# A nanobody against 6-carboxy-5,6,7,8-tetrahydropterin synthase

A methionine sits in a loop of 6-carboxy-5,6,7,8-tetrahydropterin synthase from Actinomycetes, offering a binder both a flexible hydrophobic side chain and a polar backbone. The site around it consists mostly of loops, and the starting nanobody meets it with its own binding loops (CDR1, CDR2 and CDR3) and part of its framework.

Target sequence: MFEITKRFTIEAAHFLPLVPDQHPCANMHGHSYVVEVSVAGELDEYGWVMDFAEIGSVFEPIRTLLDHRLLNDVAGLENPTSEIMSQWIFESMRPNVPRLAWVKVSETATSSSTYRPG

Starting nanobody: QVQLVESGGGLAQAGGSLRLSCAASGRTSGIRGVAWFRQPPGKEREFVAAGRWSGDNTYYADSVKGRFTISRDNAKNTVYLQMNSLKPEDTAVYYCAAYAIDADDPTKVLKYWGQGTQVTVSS

This is the structural model for those sequences.
């Protein structure tokens, strides 16, 4: 059993409506997000779990919706914590990637949120 | 539960100014953020400006930064977009949006839209 991972970058703005007004995350500001997508499975006839190019193609509509946008404008991301964002991306990709294992969203080099289905 | 009504659109000359208003009514106590969006003819809706309902934090799209200012009057529950140095490419339907805590589930945020106001900038 193997697990493969592909990394993407999204530049987007957000604010977090539910945090207290004095919290830094209440402010509207931009982030460079790193999105990591993992697929798990056995090898096919090429020795792959899945073609990395195919993972990229499935992610591209998500990039188009999120990149250079206010995340709060995207349906389902009105409160766009990295946790909610990771789940949202996972659910958007799952119909086209049945073996999708998890999605991780990092707002900084030192913090991230990972969504795994239960 | 929140209604938004835009006004103040119309025709302007290039280099001119307009001020848009967005009046909020209904359950306004839960509003935390407001934004302006626009939809140019034949294009997708795009972000213009956002601000917090309380406090002075604002954020602008690069295409309008330095020319447009978002502000509000809390006594009137009204958000404004002051548009200066107008250009023909600013021609669009302008929409107000509000982000509010759901009264029935305080872990959820709802987005409300106005119906839009037309801005046309002639050269």
């Amino acid at each position: 059993m193997f697990e493969i991972t592909k990394r993407f970058t999204i530049e987007a703005a957000h604010f977090l409506p539910l945090v207290p007004d004095q919290h830094p995350c209440a402010n509207m500001h931009g982030h460079s997000y790193v999105v990591e997508v993992s697929v798990a499975g056995e090898l096919d006839e090429y020795g792959w779990v899945m073609d990395f190019a195919e993972i990229g193609s499935v992610f591209e509509p998500i990039r188009t919706l999120l990149d250079h946008r206010l995340l709060n404008d995207v349906a389902g991301l009105e409160n766009p914590t990295s946790e909610i964002m990771s789940q949202w991306i996972f659910e958007s990709m799952r119909p086209n990637v049945p073996r999708l294992a998890w999605v991780k969203v990092s707002e900084t080099a030192t913090s991230s949120s990972t969504y795994r289905p239960g | 539960q929140v209604q938004l009504v835009e006004s103040g659109g119309g025709l302007a000359q290039a280099g001119g100014s307009l001020r848009l208003s967005c009046a909020a009514s209904g359950r306004t106590s839960g509003i935390r953020g407001v934004a302006w969006f626009r939809q140019p003819p034949g294009k997708e809706r795009e972000f213009v400006a956002a601000g917090r309902w309380s406090g002075d934090n604002t954020y602008y799209a690069d295409s309008v930064k330095g020319r447009f200012t978002i502000s509000r009057d809390n006594a009137k529950n009204t958000v404004y977009l002051q548009m200066n140095s107008l250009k023909p490419e600013d021609t669009a339907v302008y929409y107000c949006a509000a982000y509010a805590i759901d009264a029935d589930d305080p872990t959820k945020v709802l987005k409300y839209w106005g119906q839009g106001t037309q801005v046309t900038v002639s050269s």

All structures and binding effects here are computed, not measured. Numbering runs sequentially along each chain and follows no antibody scheme. Each variant is made from, and compared with, the best design so far, called the template.

## CDR1 and CDR3

Would a variant with p.Gly33Ser, p.Ile101Leu and p.Thr107Ser bind better or worse than the starting template? Worse, by prediction. In the template, Ile101 rests against target Leu18, while the binder's Gly33 and Thr107 only graze target Phe15 and Leu18, respectively. The variant cannot be placed reliably on the target, and the effects of its replacements cannot be separated.

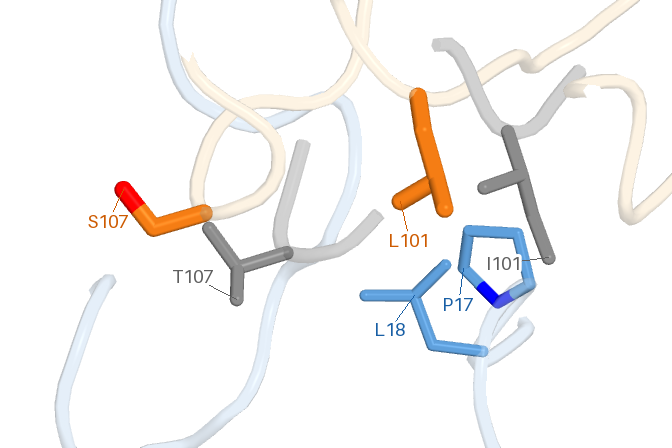
Replacements p.Ile101Leu and p.Thr107Ser, with old side chains in gray, new ones in orange, and target Pro17 and Leu18 in blue. The close-ups each come from a single predicted structure, whose polar contacts are dashed; the text counts only contacts that most of the models share.

Does p.Tyr99Ile strengthen, weaken or preserve binding? It weakens it, by this estimate. Tyr99 of CDR3 lies against target Phe15 and Asn72. No dependable structure emerges with isoleucine, but a shorter, branched side chain probably cannot cover the surface that an aromatic ring does.

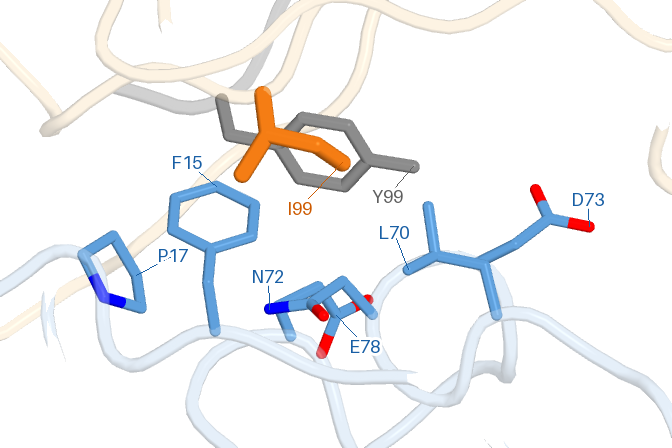
Replacement p.Tyr99Ile, with target residues including Phe15, Leu70 and Asn72.

How does binding shift, if at all, with p.Arg32Ile? It is predicted to shift downward. Arg32 of CDR1 leans on target Pro17 and hydrogen-bonds to its backbone. Where isoleucine would sit is uncertain, but its side chain has neither a hydrogen-bond donor nor a charge, which may account for the loss.

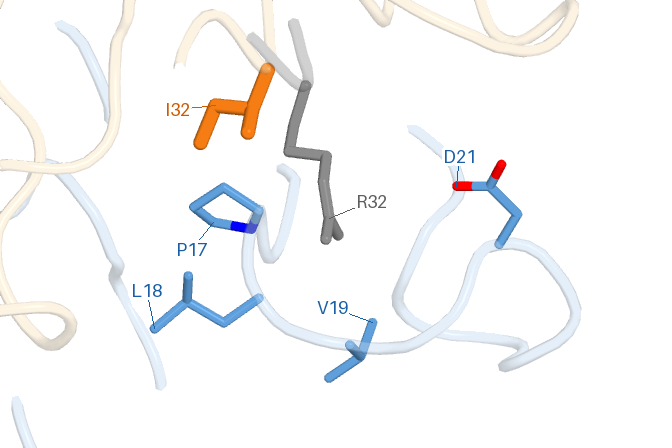
Replacement p.Arg32Ile, with target Pro17, Leu18, Val19 and Asp21.

## CDR2 and its surroundings

Is p.Ser54Arg affinity-enhancing, affinity-reducing or affinity-neutral? Affinity-enhancing in the model, so this variant becomes the template. Serine and arginine alike only brush target Asp21, and direct contacts do not explain the gain. Longer-range attraction between the new positive charge and that aspartate is one possibility.

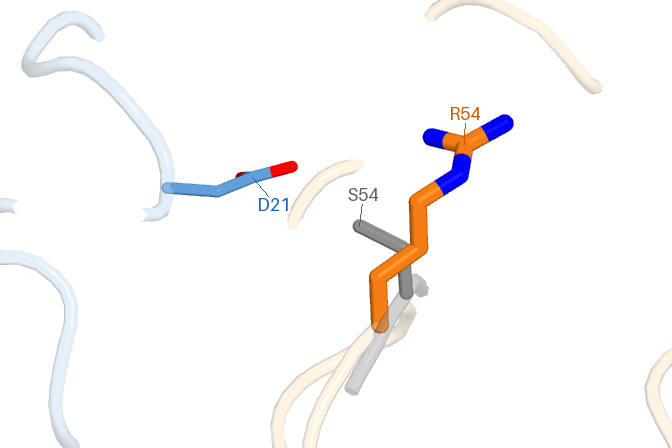
Replacement p.Ser54Arg, with target Asp21.

Would p.Gly33Ser alone bind better or worse than this template? It is expected to bind worse. The binder's Gly33 lies just within reach of target Phe15 and Met28, and the serine variant has no trustworthy placement. Glycine may be useful because it takes little room, or because it permits an unusual backbone shape in CDR1.

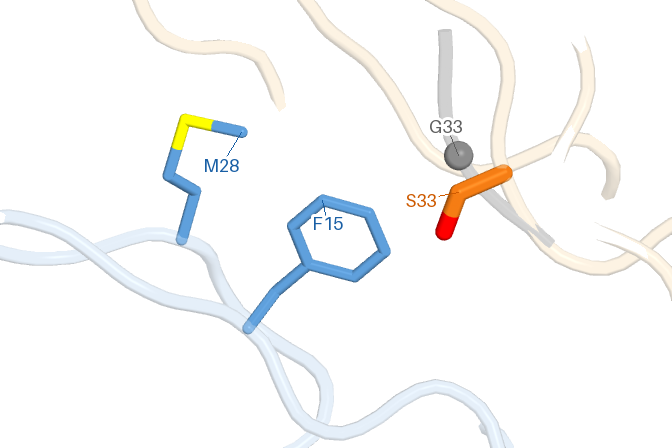
Replacement p.Gly33Ser, with target Phe15 and Met28.

Is binding strengthened, weakened or preserved by p.Arg52Met? Preserved, by this estimate, and the template keeps arginine. Its Arg52 hydrogen-bonds to target Asn27 and the backbone of Asp21, and lies against Ala26 and Asn27. Methionine instead settles against target Phe15, Asn27 and Met28. Elsewhere, binder Ala50 gains contact with target Leu70, while binder Tyr59 loses contact with target His29. New hydrophobic packing seems roughly to repay what is lost.

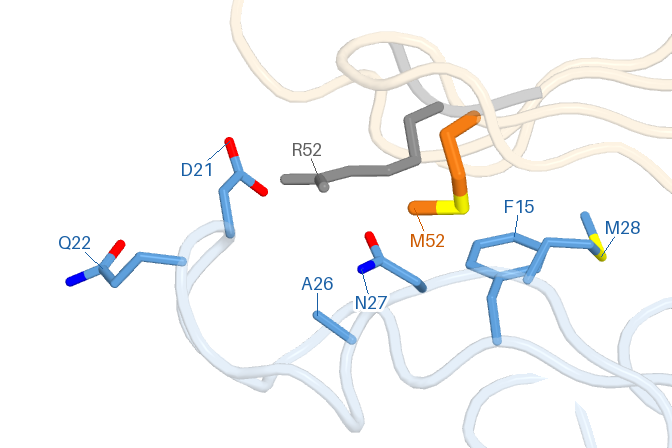
Replacement p.Arg52Met, with target residues including Phe15, Asp21, Asn27 and Met28.

Does p.Thr58Arg move binding in either direction? Predicted binding stays about level, and the replacement is not kept. Binder Thr58 only skims target Met28, and arginine finds no lasting partner. A charge with nothing to engage presumably adds little.

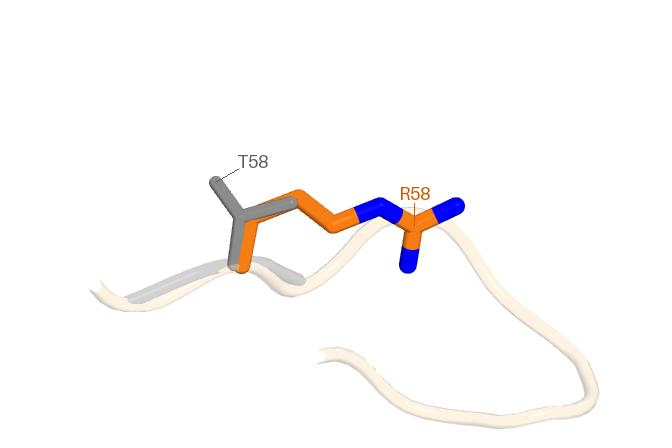
Replacement p.Thr58Arg, with no target residue near enough to be drawn.

How would you classify the effect of p.Asn57Ile on affinity? It is predicted to be affinity-reducing. Binder Asn57 fits against target Asn27 and Met28 and hydrogen-bonds to the Met28 backbone. The variant's arrangement is unresolved, but an isoleucine side chain cannot make such a bond, suggesting that this spot prefers a polar group.

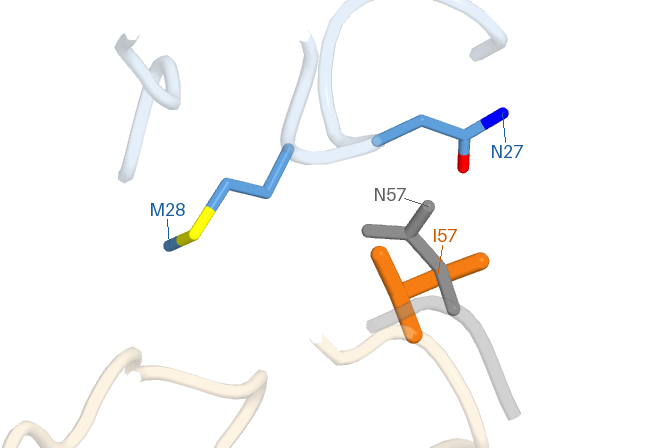
Replacement p.Asn57Ile, with target Asn27 and Met28.

Would the p.Arg52Leu variant bind better or worse than the template? Worse, as modelled, with no reliable bound structure. Leucine lacks the polar groups that binder Arg52 offers near target Asp21 and Asn27, but so does methionine, which is tolerated. Shape is therefore the likelier explanation: a long, unbranched chain may fit where a forked one cannot.

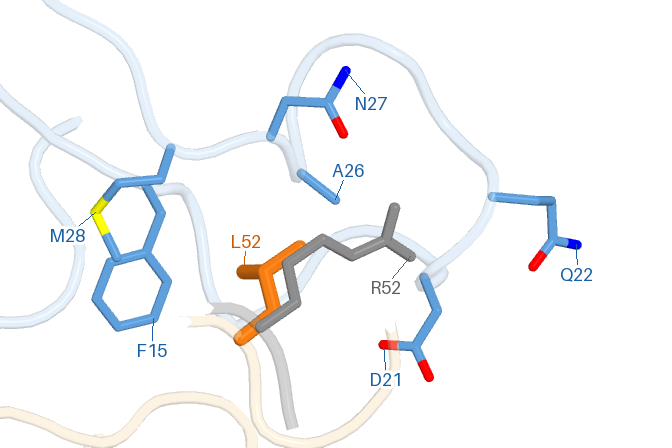
Replacement p.Arg52Leu, with target residues including Asp21, Ala26 and Asn27.

## Across the binding loops

Do p.Arg54Ala, p.Tyr59Phe and p.Ile101Val together strengthen, weaken or preserve binding? They weaken it, by this estimate. In the template, Tyr59 covers target Ala13, His29 and Gly30, Ile101 meets target Leu18, and Arg54 grazes target Asp21. The variant sheds a charge, a hydroxyl and a little hydrophobic bulk at once. Without a dependable structure or separate variants, it is unclear which loss matters.

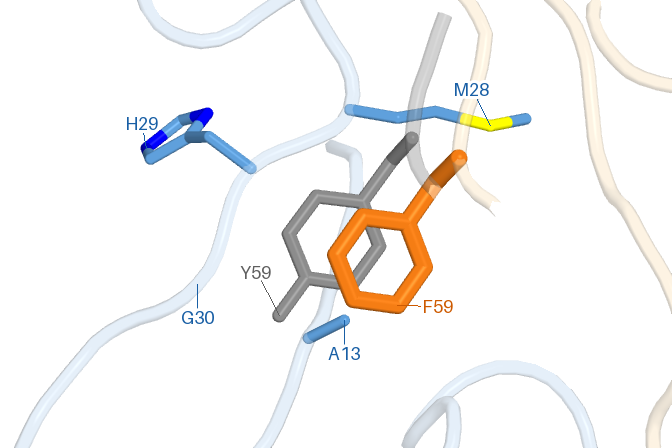
Replacement p.Tyr59Phe, with target Ala13, Met28, His29 and Gly30.

How does binding shift with p.Gly51Ala, p.Arg54Met and p.Asn57Phe? Sharply downward, by prediction. The binder's Gly51 and Arg54 touch target Met28 and Asp21 only lightly, whereas its Asn57 bonds to the target's Met28 backbone. A bulky nonpolar ring could disrupt that bond, although the lost charge or added methyl group might also contribute. The variant's own contacts remain undetermined.

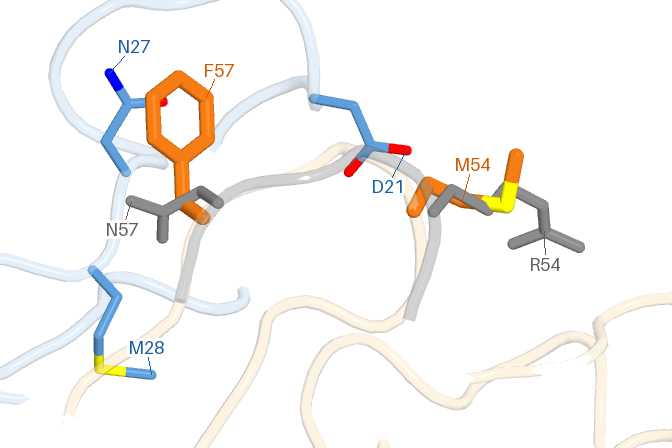
Replacements p.Asn57Phe and p.Arg54Met, with target Asp21, Asn27 and Met28.

Is the combination of p.Arg32Ser, p.Ala50His and p.Gly51Ser affinity-enhancing, affinity-reducing or neutral? Strongly affinity-reducing, as computed. In this template, Arg32 lies on target Pro17, bonds to the backbones of Pro17 and Val19, and forms a salt bridge with Asp21. Binder Ala50 sits against target Met28, which binder Gly51 just reaches. Serine at 32 probably forfeits the polar network, and histidine may crowd the methionine, but no settled structure confirms either idea.

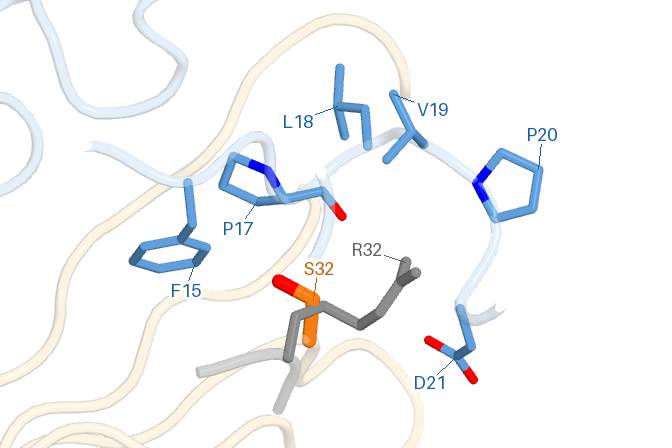
Replacement p.Arg32Ser, with target residues including Pro17, Val19 and Asp21.

Would the p.Tyr99Glu variant bind better or worse than the template? Far worse, by prediction. Binder Tyr99 here nestles against target Phe15, Leu70 and Asn72. Glutamate cannot be positioned with confidence, but it would plausibly bring a negative charge onto a largely hydrophobic patch, near the target's acidic Asp73 and Glu78, while giving up the ring.

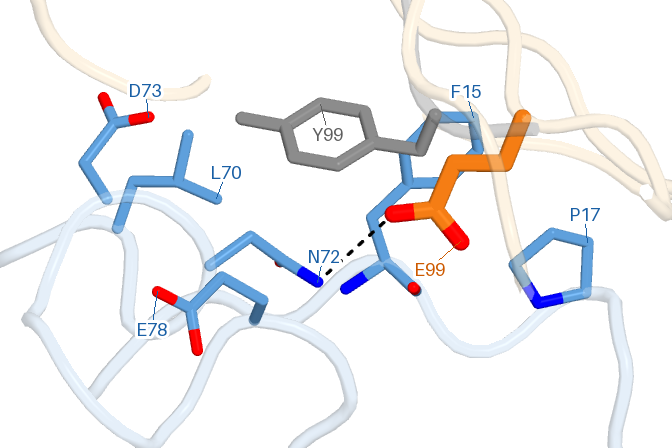
Replacement p.Tyr99Glu, with target residues including Phe15, Leu70, Asp73 and Glu78.

What is your best estimate for p.Thr58Leu, p.Tyr59Leu and p.Val109Gln together? They greatly weaken modelled binding. Val109 of CDR3 presses against target Pro17, Leu18 and Glu78, binder Tyr59 spans target Ala13, His29 and Gly30, and binder Thr58 is marginal to the interface. Losing the ring or putting a polar amide beside the target's proline and leucine could each be costly. The variant yields no clear placement, and no single replacement can be blamed.

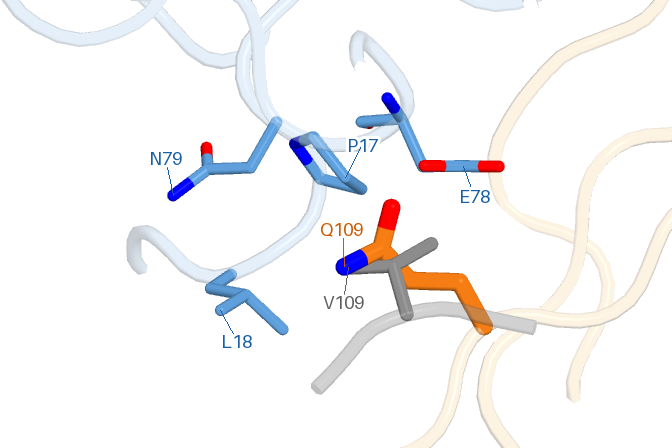
Replacement p.Val109Gln, with target Pro17, Leu18, Glu78 and Asn79.

Which way, if any, does p.Tyr99Trp shift binding? Sharply upward, by prediction, and this variant becomes the template. Tryptophan keeps the tyrosine's contacts with target Phe15, Leu70 and Asn72, extends to Glu78, and adds a hydrogen bond to the Asn72 backbone. Its broader ring system and NH donor seem well matched to a hydrophobic patch with a polar rim, a reading that also fits the losses with isoleucine and glutamate.

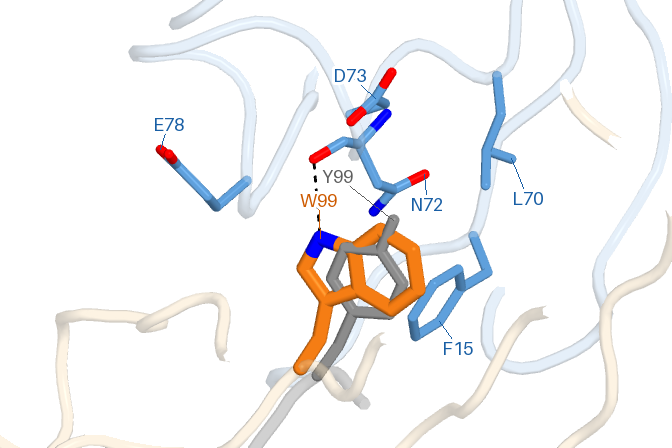
Replacement p.Tyr99Trp, with target Phe15, Leu70, Asn72, Asp73 and Glu78.

## The target segment from Ala13 to Gly30

Does p.Asn57Ser count as affinity-enhancing, affinity-reducing or affinity-neutral? Affinity-neutral in the model, so the template is unchanged. Serine gives up the asparagine's packing against target Met28 but keeps the hydrogen bond to its backbone and the contact with target Asn27. Set beside the isoleucine result, this suggests that the bond matters more than bulk.

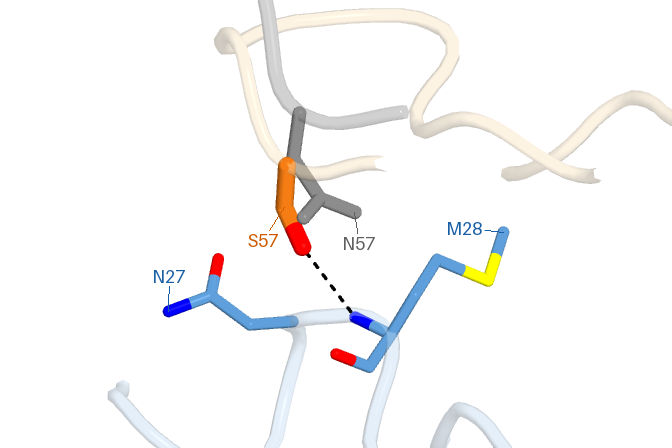
Replacement p.Asn57Ser, with target Asn27 and Met28.

Would the p.Tyr59Asp variant bind better or worse than the template? It is expected to bind worse. Binder Tyr59 rests on target Ala13 and His29, whereas aspartate makes only glancing contact with target Ala13 and Met28. The short, charged side chain apparently cannot replace the ring's coverage of these strands.

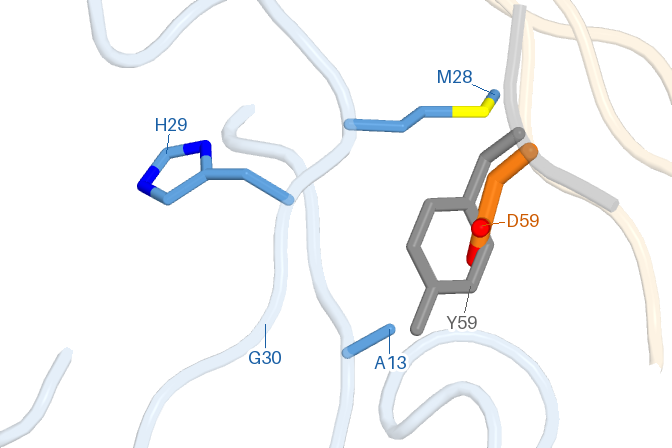
Replacement p.Tyr59Asp, with target Ala13, Met28, His29 and Gly30.

Do p.Arg32Lys, p.Gly55Thr and p.Asn57Ser together strengthen, weaken or preserve binding? They strengthen it, by this estimate, and all are kept. Binder Lys32 retains the packing against target Pro17 and the salt bridge to Asp21, though not the arginine's backbone bonds. Binder Thr55 meets target Asp21, where glycine had no steady contact, and binder Ser57 again holds the target's Met28 backbone.

Meanwhile, binder Arg52 trades its hydrogen bonds to target Asn27 and the Asp21 backbone for bonds to the backbones of Leu16, Val19 and Ala26. Since p.Asn57Ser alone is neutral, the gain may come from the other replacements or from the combination, perhaps through this rearrangement.

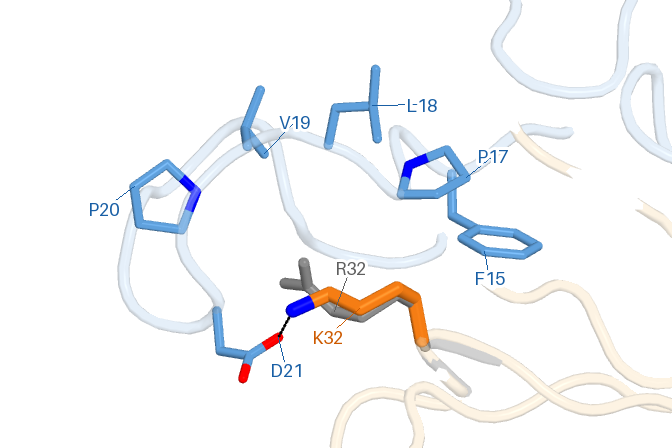
Replacement p.Arg32Lys, with target residues including Pro17, Val19 and Asp21.

## The whole interface

The best design carries p.Arg32Lys, p.Ser54Arg, p.Gly55Thr, p.Asn57Ser and p.Tyr99Trp. It is predicted to bind far better than the starting nanobody, and its interface is modelled with confidence.

Final sequence: QVQLVESGGGLAQAGGSLRLSCAASGRTSGIKGVAWFRQPPGKEREFVAAGRWRTDSTYYADSVKGRFTISRDNAKNTVYLQMNSLKPEDTAVYYCAAWAIDADDPTKVLKYWGQGTQVTVSS

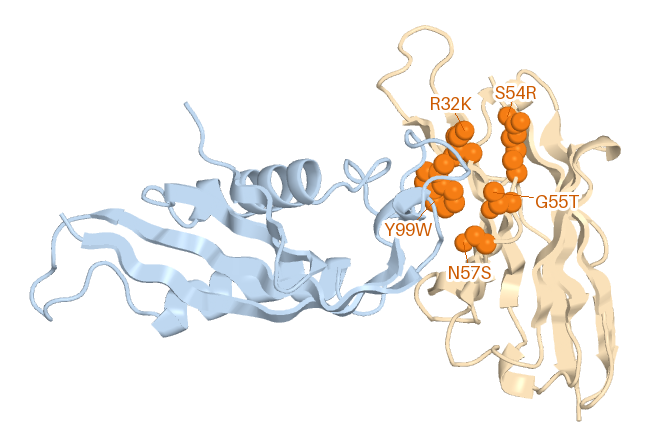
The final complex, with the target in pale blue, the binder in pale orange, and side chains that differ from the start as orange spheres.

The predictions favor a large aromatic side chain at binder position 99, against target Phe15 and Leu70. Tryptophan, which also bonds to the target's Asn72 backbone, gives the largest gain. Around target Asp21 they favor positive charge, supplied by the binder's Lys32, Arg52 and Arg54, with Thr55 packed alongside, although methionine is tolerated at 52. Binder position 57 suits a small polar residue that can bond to the target's Met28 backbone, and position 59 suits tyrosine.

Other contacts are less well tested. The binder's Ala50 meets target Met28, and its Ile101 and Val109 cover target Leu18, but these are replaced only in combinations. In the unaltered framework, Phe47 meets target Leu70, while Phe37, Arg45 and Trp113 join CDR3's Lys111 around target Asp73.

On the binder, the predictions argue against acidic residues at 59 and 99, isoleucine at 32, 57 and 99, leucine at 52, and serine in place of Gly33. Overall, they favor rings on the target's hydrophobic patches, hydrogen-bonding side chains along its exposed backbone, and positive charges beside its aspartates.